# Reading a Binder Interface, One Substitution at a Time

The target is a putative DNA-binding protein with a PD1-like DNA-binding motif, from the bacterium *Desulfomonile tiedjei*. The sequence used here may be only one domain of it.

Target sequence: MSEPFFARLPKDADLLDSITGAFKERSISKASFTVIGAVEGAVLAYYDHQERTYKSKEFSGLMEITSCSGNVSFKDGQIFVHAHIILAGHDFQCYGGHLMQGAKIFAAELHGVPIPGETPERRFDDPTGLFLWAEK

The binder is a 91-residue minibinder, and its contacts with the target come from two helices.

Starting binder sequence: SYFGGLKFSPANEESLARIIEMYVNEMAGLVRRLDRIEKELEASGFSEEGVADAKKEVEETYDQMEESVRVFKRRMSVLMDRVRRENAEAQ

Here is the predicted structure of the unmutated complex.
Amino acid sequence: MSEPFFARLPKDADLLDSITGAFKERSISKASFTVIGAVEGAVLAYYDHQERTYKSKEFSGLMEITSCSGNVSFKDGQIFVHAHIILAGHDFQCYGGHLMQGAKIFAAELHGVPIPGETPERRFDDPTGLFLWAEK
Amino acid sequence: SYFGGLKFSPANEESLARIIEMYVNEMAGLVRRLDRIEKELEASGFSEEGVADAKKEVEETYDQMEESVRVFKRRMSVLMDRVRRENAEAQ
Repeated sequence: MSEPFFARLPKDADLLDSITGAFKERSISKASFTVIGAVEGAVLAYYDHQERTYKSKEFSGLMEITSCSGNVSFKDGQIFVHAHIILAGHDFQCYGGHLMQGAKIFAAELHGVPIPGETPERRFDDPTGLFLWAEK
Repeated sequence: SYFGGLKFSPANEESLARIIEMYVNEMAGLVRRLDRIEKELEASGFSEEGVADAKKEVEETYDQMEESVRVFKRRMSVLMDRVRRENAEAQ
């Protein structure tokens, strides 16, 4: 039975990988979380419903993590982090999307909340083309 | 394993392979889109509207290819920063 936790994620590491690592090193497979901080650059994605695929965009420069939240579950039997993020640039313009590898941490503070019970497994969902939890 | 004189951990090797695979898959999809655009142009009988549509779609496809390169470079840069740091710490 795991307790909620705070973790400072390492500077210069990848944000998505570091969130994933924090849950893996604690053996937590079912959780919610939030992150605030700042990154240098990022890759964000948007799911294109017509093509049924993610479209990615590269962002450069220092940006504030104004919001980052997500969940932890299983995909292919492995701990899997699904996160969405909103980043603010130097002109306070915001960019949001699905968090991908490519964001280098300047400072990041994670608040992780384990959830008891069986960890859901992501499966391919034909209607959406996404890997989603089963609704049962 | 070593690549370019740098030691890659098994985790870093996996990340490298994933970055390359995602880039290759994205580019392959964009090349297939160019093929579809050509076929649609031919189906239009090379009409004035068909030519205009094909031009716009090709330009959009090339813009997406340029974005895919920027994404690949960023992912690689973050990985390589980590790999270089780990190699320096091992000394």

The site on the target is a mixed surface. Two strands, E40 to V43 and T53 to E58, supply exposed backbone along with charged, polar and greasy side chains. Around them lie the loop residues D12 to D14, Q50 and E51, and M100 to A103, with K104 just beyond. Acidic and basic residues sit close together, so a charge that suits one spot can clash a short distance away.

In the starting model, the binder's second helix does most of the work. R74 reaches E40, E58 and the backbone of G102, V71 nestles against V43 and the strand from S56 to E58, and R75 holds the backbone of Q101. On the first helix, R33 pairs with the target's E51.

All of this, structures and outcomes alike, is computed rather than measured, and experiments could disagree. Each round changes the best design so far, called the baseline.

## 1. V78F

Binder residue V78, on the second helix, becomes phenylalanine. The status of V78F: predicted affinity is retained from the baseline, which stays as it was.

Valine touches the target's D14 and G102. The larger, aromatic phenylalanine leaves D14 and rests on G102, A103 and K104. Elsewhere, E26 picks up contacts with Y54, K55 and S56, while R33 loses its salt bridge with E51 and R74 loses its pairing with E40. These gains and losses may roughly cancel.

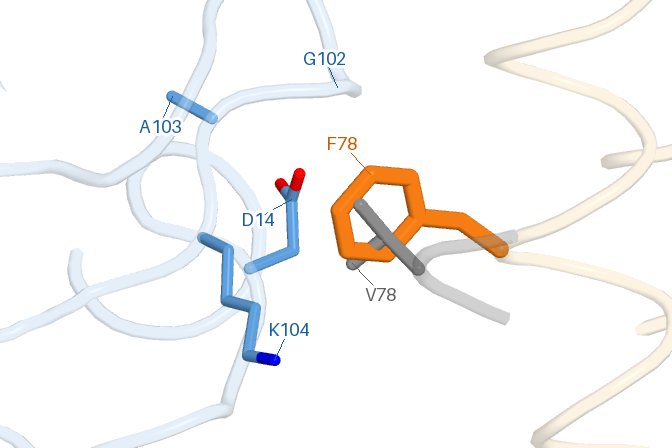
Close-up of V78F, with the old side chain in gray, the new one in orange and the target's D14, G102, A103 and K104 in blue. In every panel, a dashed line is a polar contact in that particular model; the description keeps to bonds found in a majority of the models.

## 2. E67M

E67, also on the second helix, becomes methionine. E67M is predicted to leave binding to the target essentially unchanged, and the baseline stands.

Glutamate lies against the target's K57 and hydrogen-bonds to the backbone of E58. Methionine cannot make that bond with its side chain, but it is long and greasy, and it covers both K57 and E58. A polar contact is exchanged for a nonpolar one, which plausibly explains the even result. R33 and R74 again lose salt bridges, to E51 and E40, while E14 gains one with K24.

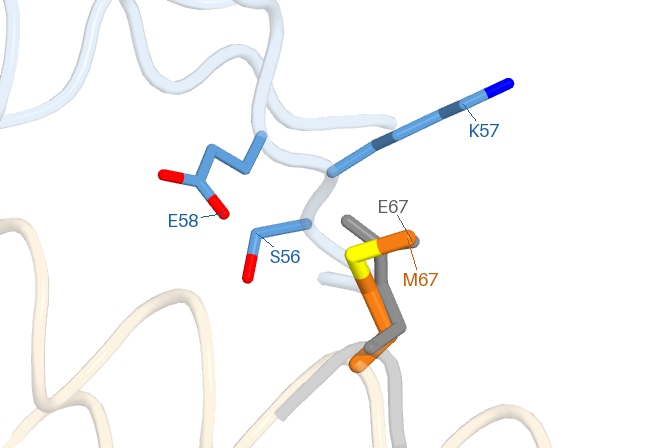
Close-up of E67M beside the target's S56, K57 and E58.

## 3. E67I, R74Y, R75F and D81G

Four substitutions on the second helix arrive together. With E67I, R74Y, R75F and D81G in place, binding to the target is predicted to be far weaker than for the baseline, so none is kept.

In the baseline, E67 and R75 hold backbone at E58 and Q101, R74 pairs with E40 and E58, and D81 pairs with K104. The model finds no dependable placement for any of the replacements. The set strips out several charged partners at once, a likely source of trouble, but the round cannot say which change matters most.

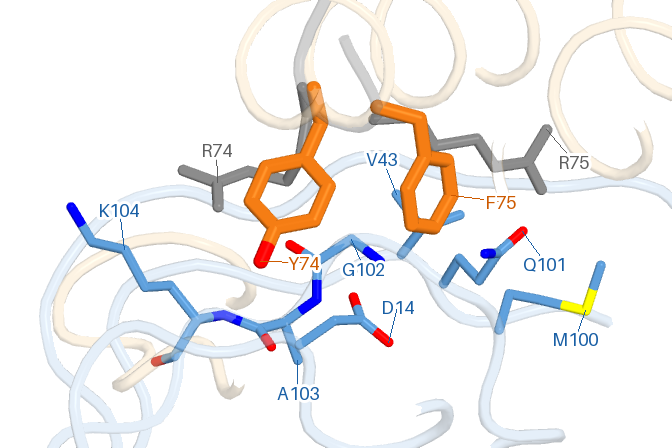
Close-up of R74Y and R75F, laid onto the earlier design's pose, near the target's D14, V43, M100, Q101, G102, A103 and K104.

## 4. S1H, M22D, M65F and R82Q

This set is spread along the chain: S1 in the first strand, M22 on the first helix, M65 and R82 on the second. The status of S1H, M22D, M65F and R82Q: predicted affinity is greatly diminished versus the baseline, which remains in place.

The contacts offer little explanation. S1 and M65 have no lasting contact with the target, while M22 only grazes M100 and R82 only grazes D17. The new side chains have no reliable modelled position, and the blame cannot be divided among them.

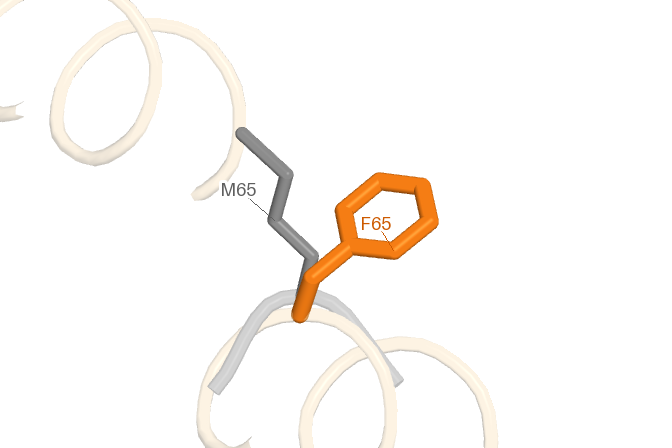
Close-up of M65F, laid onto the earlier design's pose, where no target residue is close enough to be drawn.

## 5. Y2N

Y2, in the binder's first strand, becomes asparagine. Y2N is predicted to leave binding to the target about the same, and the baseline is not replaced.

Neither side chain has a stable contact with the target. Swapping a large aromatic for a small polar group is a big chemical change, but here it happens away from the interface, which probably explains why little follows.

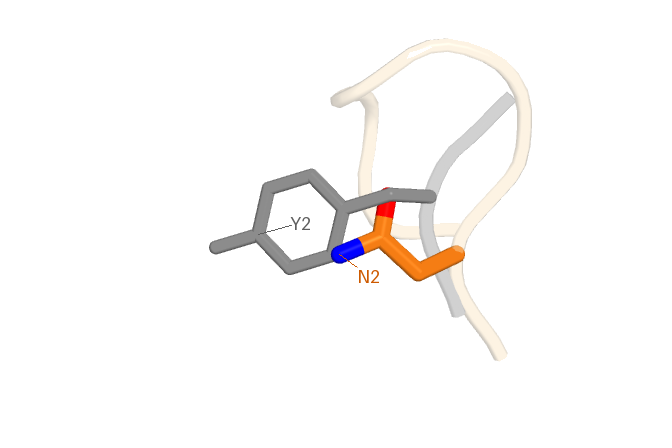
Close-up of Y2N, with no target residue close enough to be drawn.

## 6. R75W

R75, on the second helix, becomes tryptophan. With R75W in place, binding to the target is predicted to be stronger than for the baseline, so W75 is carried forward.

Arginine rests on the target's Q101 and hydrogen-bonds to its backbone. Tryptophan keeps both interactions and also reaches V43 and M100. E26 now meets Y54, K55 and S56, though R33 loses E51 and R74 loses E40. One inference is that this spot does not need a positive charge, provided the side chain can still hydrogen-bond to Q101.

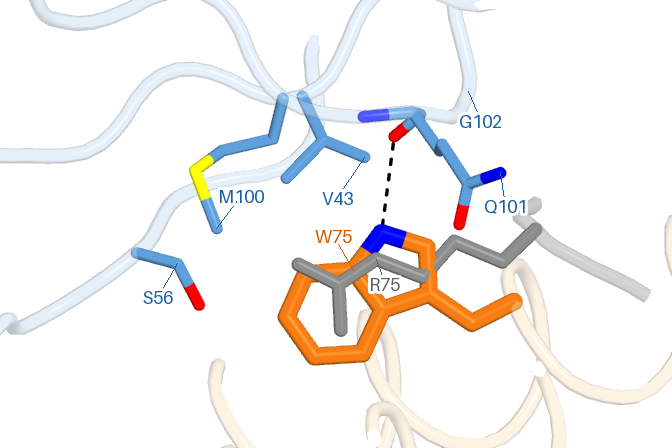
Close-up of R75W with the target's V43, S56, M100, Q101 and G102.

## 7. E26D

E26, on the first helix, becomes aspartate. The status of E26D: predicted affinity is diminished versus the baseline, and glutamate stays.

E26 lies along the target's Y54, K55 and S56 and hydrogen-bonds to S56. Aspartate has the same charge but is one carbon shorter, and it keeps no lasting contact there. R32 and R36 also lose their interactions with E51. The likely lesson is about reach, since the charge itself has not changed.

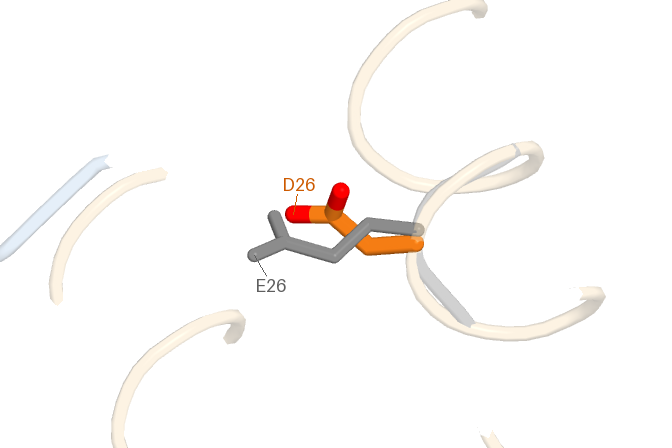
Close-up of E26D, with the old binder laid onto the new pose and no target residue close enough to be drawn.

## 8. R36H

R36, on the first helix, becomes histidine. R36H is predicted to weaken binding to the target by a wide margin, and arginine is retained.

R36 lies against the target's Q50 and forms a salt bridge with E51. Histidine is shorter and usually carries little positive charge near neutral pH, so it is a poor stand-in for that pairing. The model gives H36 no trustworthy position, so this explanation remains an inference.

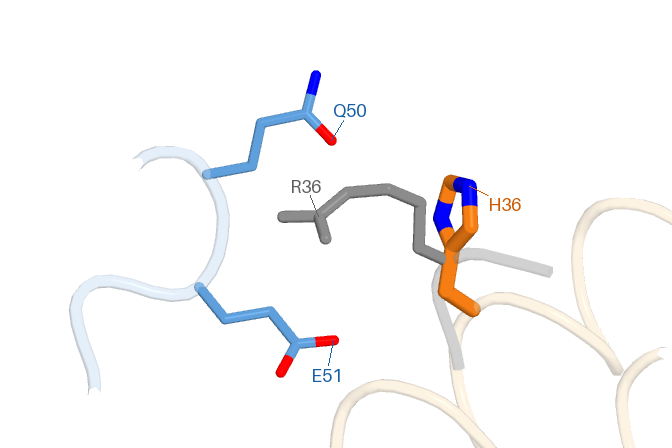
Close-up of R36H near the target's Q50 and E51.

## 9. V71I

V71, on the second helix, becomes isoleucine. With V71I in place, binding to the target is predicted to be far weaker than for the baseline, and valine remains.

V71 sits against the target's V43, S56, K57 and E58. Isoleucine is just as greasy but one carbon larger, and the model cannot place it convincingly. The spot may be too snug for the extra bulk, although such a small change makes the size of the drop surprising.

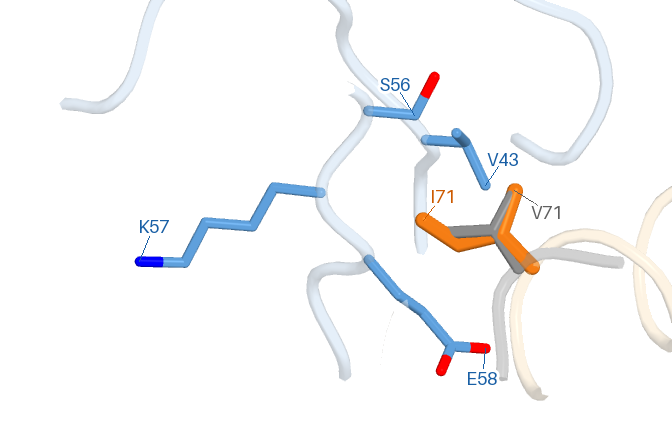
Close-up of V71I with the target's V43, S56, K57 and E58.

## 10. M22Q

M22, on the first helix, becomes glutamine. The status of M22Q: predicted affinity is diminished versus the baseline, which holds.

M22 rests on the target's M100. Glutamine gives up that contact and only brushes Y54, while E26 loses its hold on S56. Losing M100 without a solid replacement is a reasonable explanation.

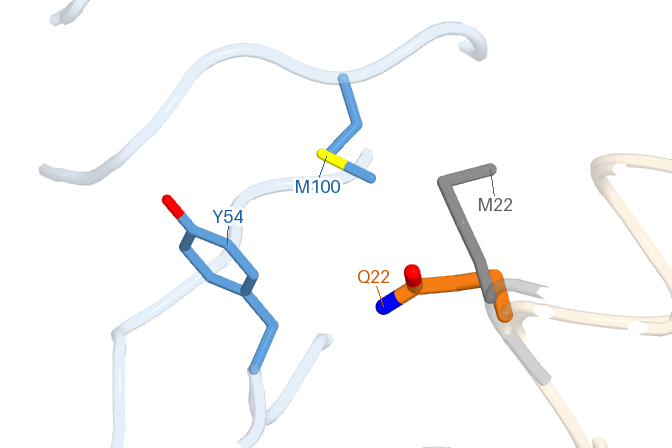
Close-up of M22Q near the target's Y54 and M100.

## 11. W75Q

Position 75 changes again, from the tryptophan of the current baseline to glutamine. W75Q is predicted to strengthen binding to the target, and Q75 joins the baseline.

Glutamine gives up V43 and M100 but still rests on Q101 and hydrogen-bonds to its backbone. Around it, R33 regains its salt bridge with E51, E14 pairs with K24, and S15 hydrogen-bonds to D17, while E26 loses Y54, K55 and S56. A compact, uncharged polar group appears to suit this spot, perhaps because the Q101 bond matters more than broad coverage.

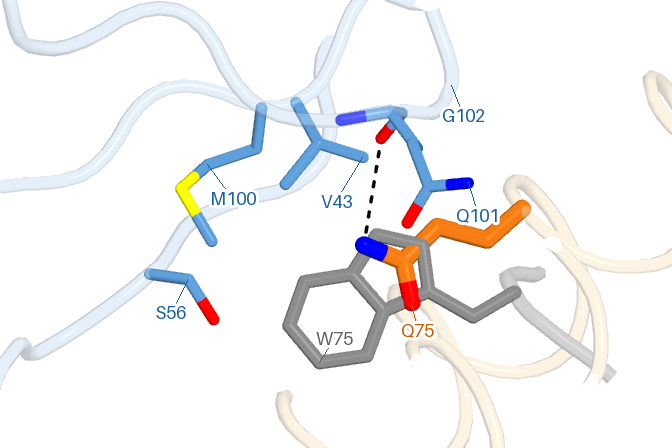
Close-up of W75Q with the target's V43, S56, M100, Q101 and G102.

## 12. V78F

V78F returns, now on the updated baseline. With V78F in place, binding to the target is predicted to be about the same as for the baseline, so valine stays for now.

Both side chains touch the target's D14, G102 and K104. E26 regains Y54, K55 and S56, but R74 loses V43 and R85 loses D12. With the local contacts so alike, an even result is unsurprising.

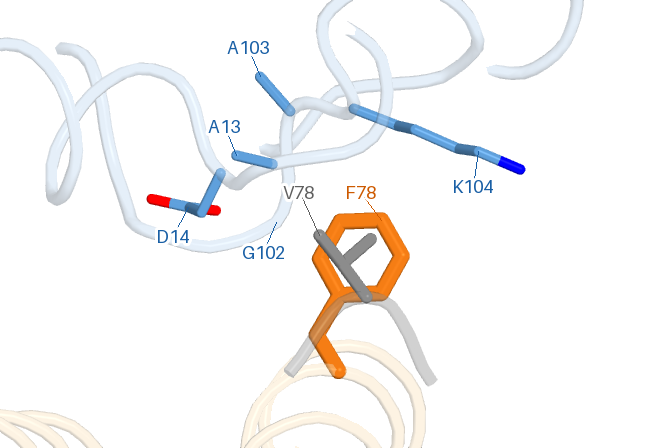
Close-up of V78F on the updated baseline, with the target's A13, D14, G102, A103 and K104.

## 13. N12Q, S15T, D35A and V78F

Three first-helix substitutions, N12Q, S15T and D35A, join V78F. The status of the set: predicted affinity is improved over the baseline, and all four are carried forward.

Positions 12 and 35 have no stable target contact before or after. T15 keeps the hydrogen bond to D17 and adds packing against D17 and Q101, while F78 now also touches A13. V78F alone was neutral on this same baseline, so the gain comes from the other changes or from the combination. The added contact from threonine's extra methyl is a candidate, not a proven cause.

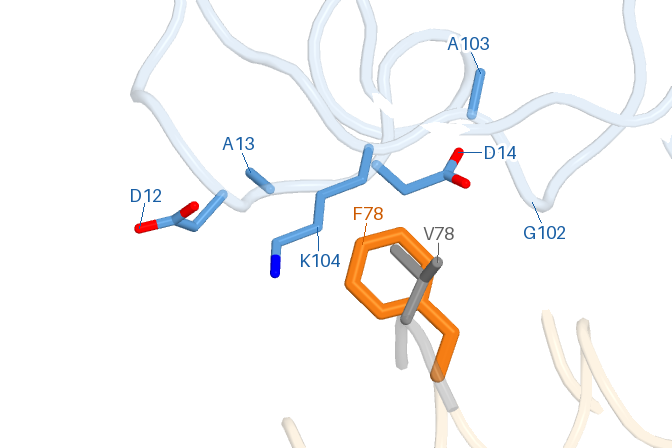
Close-up of V78F within the four-substitution set, with the target's D12, A13, D14, G102, A103 and K104.

## 14. E49K

E49, at the start of the second helix, becomes lysine. E49K is predicted to leave binding to the target essentially unchanged, and glutamate stays.

This reverses a charge, but neither side chain has a lasting contact with the target. The only noted loss is Q64's contact with K55. Distance from the interface probably mutes the effect.

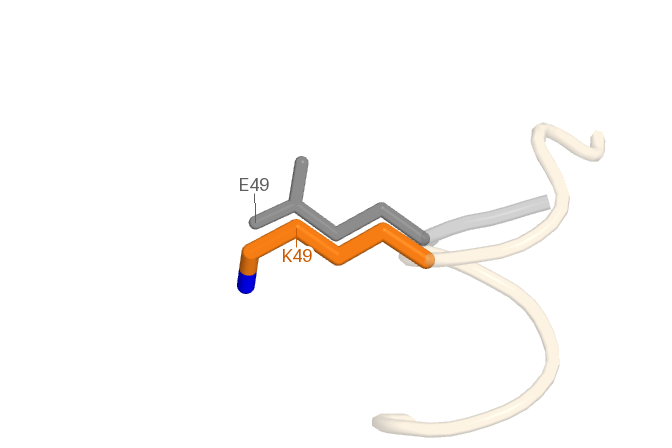
Close-up of E49K, with no target residue close enough to be drawn.

## 15. M22D and E67M

M22D on the first helix is paired with E67M on the second. With M22D and E67M in place, binding to the target is predicted to be stronger than for the baseline, and both are carried forward.

D22 gives up Y54 but still touches M100. M67 trades the hydrogen bond to the backbone of E58 for packing against K57 and E58. E67M alone was neutral on an earlier baseline, and M22D has not been tried alone, so the credit belongs to the pair. The contacts do not clearly explain the gain.

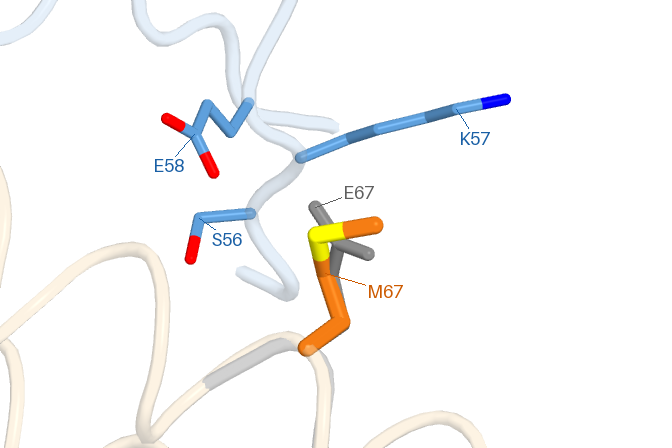
Close-up of E67M from the paired change, with the target's S56, K57 and E58.

## 16. V71T

V71 is changed once more, this time to threonine. The status of V71T: predicted affinity is diminished versus the baseline, and valine is kept.

Threonine is close to valine in size but more polar. It stays against the target's V43 and gains a hydrogen bond to S56, yet loses K57 and E58, and M67 loses E58 too. The new polar bond apparently does not repay the lost packing.

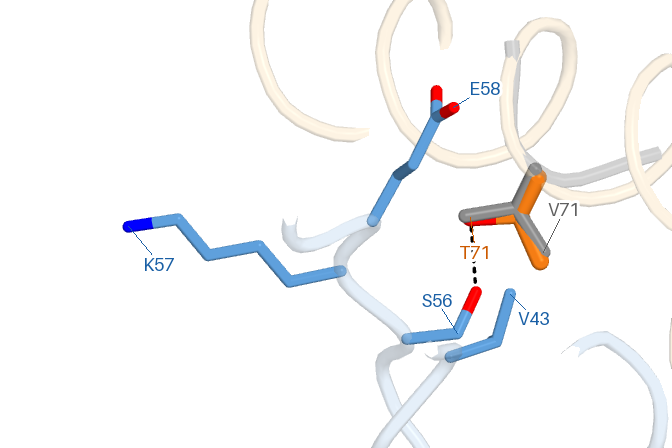
Close-up of V71T with the target's V43, S56, K57 and E58.

## The final design

The best design is the one from round 15. It differs from the start by N12Q, S15T, M22D, D35A, E67M, R75Q and V78F, and is predicted to bind far better than the starting binder.

Final binder sequence: SYFGGLKFSPAQEETLARIIEDYVNEMAGLVRRLARIEKELEASGFSEEGVADAKKEVEETYDQMEMSVRVFKRQMSFLMDRVRRENAEAQ

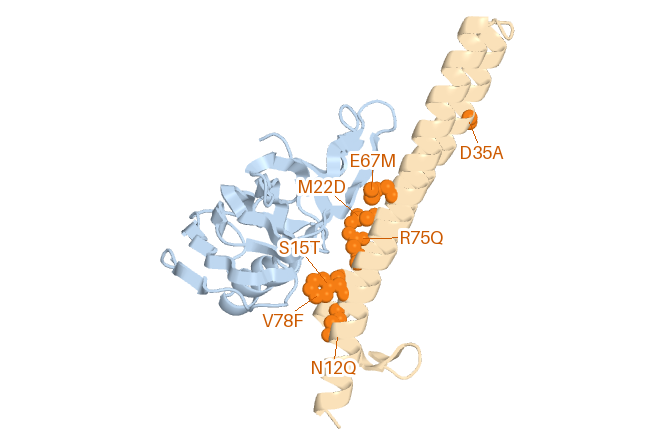
The whole final complex, with the target in pale blue, the binder in pale orange and the side chains that differ from the start as orange spheres.

## What this target wants from a binder

The predictions favor a snug, greasy center with charged and polar groups placed around it. Position 71 is the clearest case: valine suits V43 and the S56 to E58 strand, while both a larger isoleucine and a more polar threonine fare worse.

On the first helix, position 36 favors a long, positive arginine for Q50 and E51, and position 26 favors a glutamate long enough to reach Y54, K55 and S56. Shortening either side chain is best avoided.

Position 75 favors an uncharged side chain that can hydrogen-bond to the backbone of Q101. Tryptophan improves on arginine, and glutamine improves on tryptophan. Phenylalanine, which lacks that ability, appeared only in a failed group, so its own effect is unknown.

Some positions are more forgiving. Position 78 accepts valine or phenylalanine against the D14 and G102 region, and position 67 accepts glutamate or methionine beside K57 and E58. Position 22 is less settled: glutamine fares worse than methionine, while aspartate appears in both a failed group and a successful pair.

R74 still holds the backbone of E40 and G102 in the final model, so it is sensible to keep, though its only replacement was tested in a group. Changes away from the interface, such as Y2N and E49K, are predicted to matter little.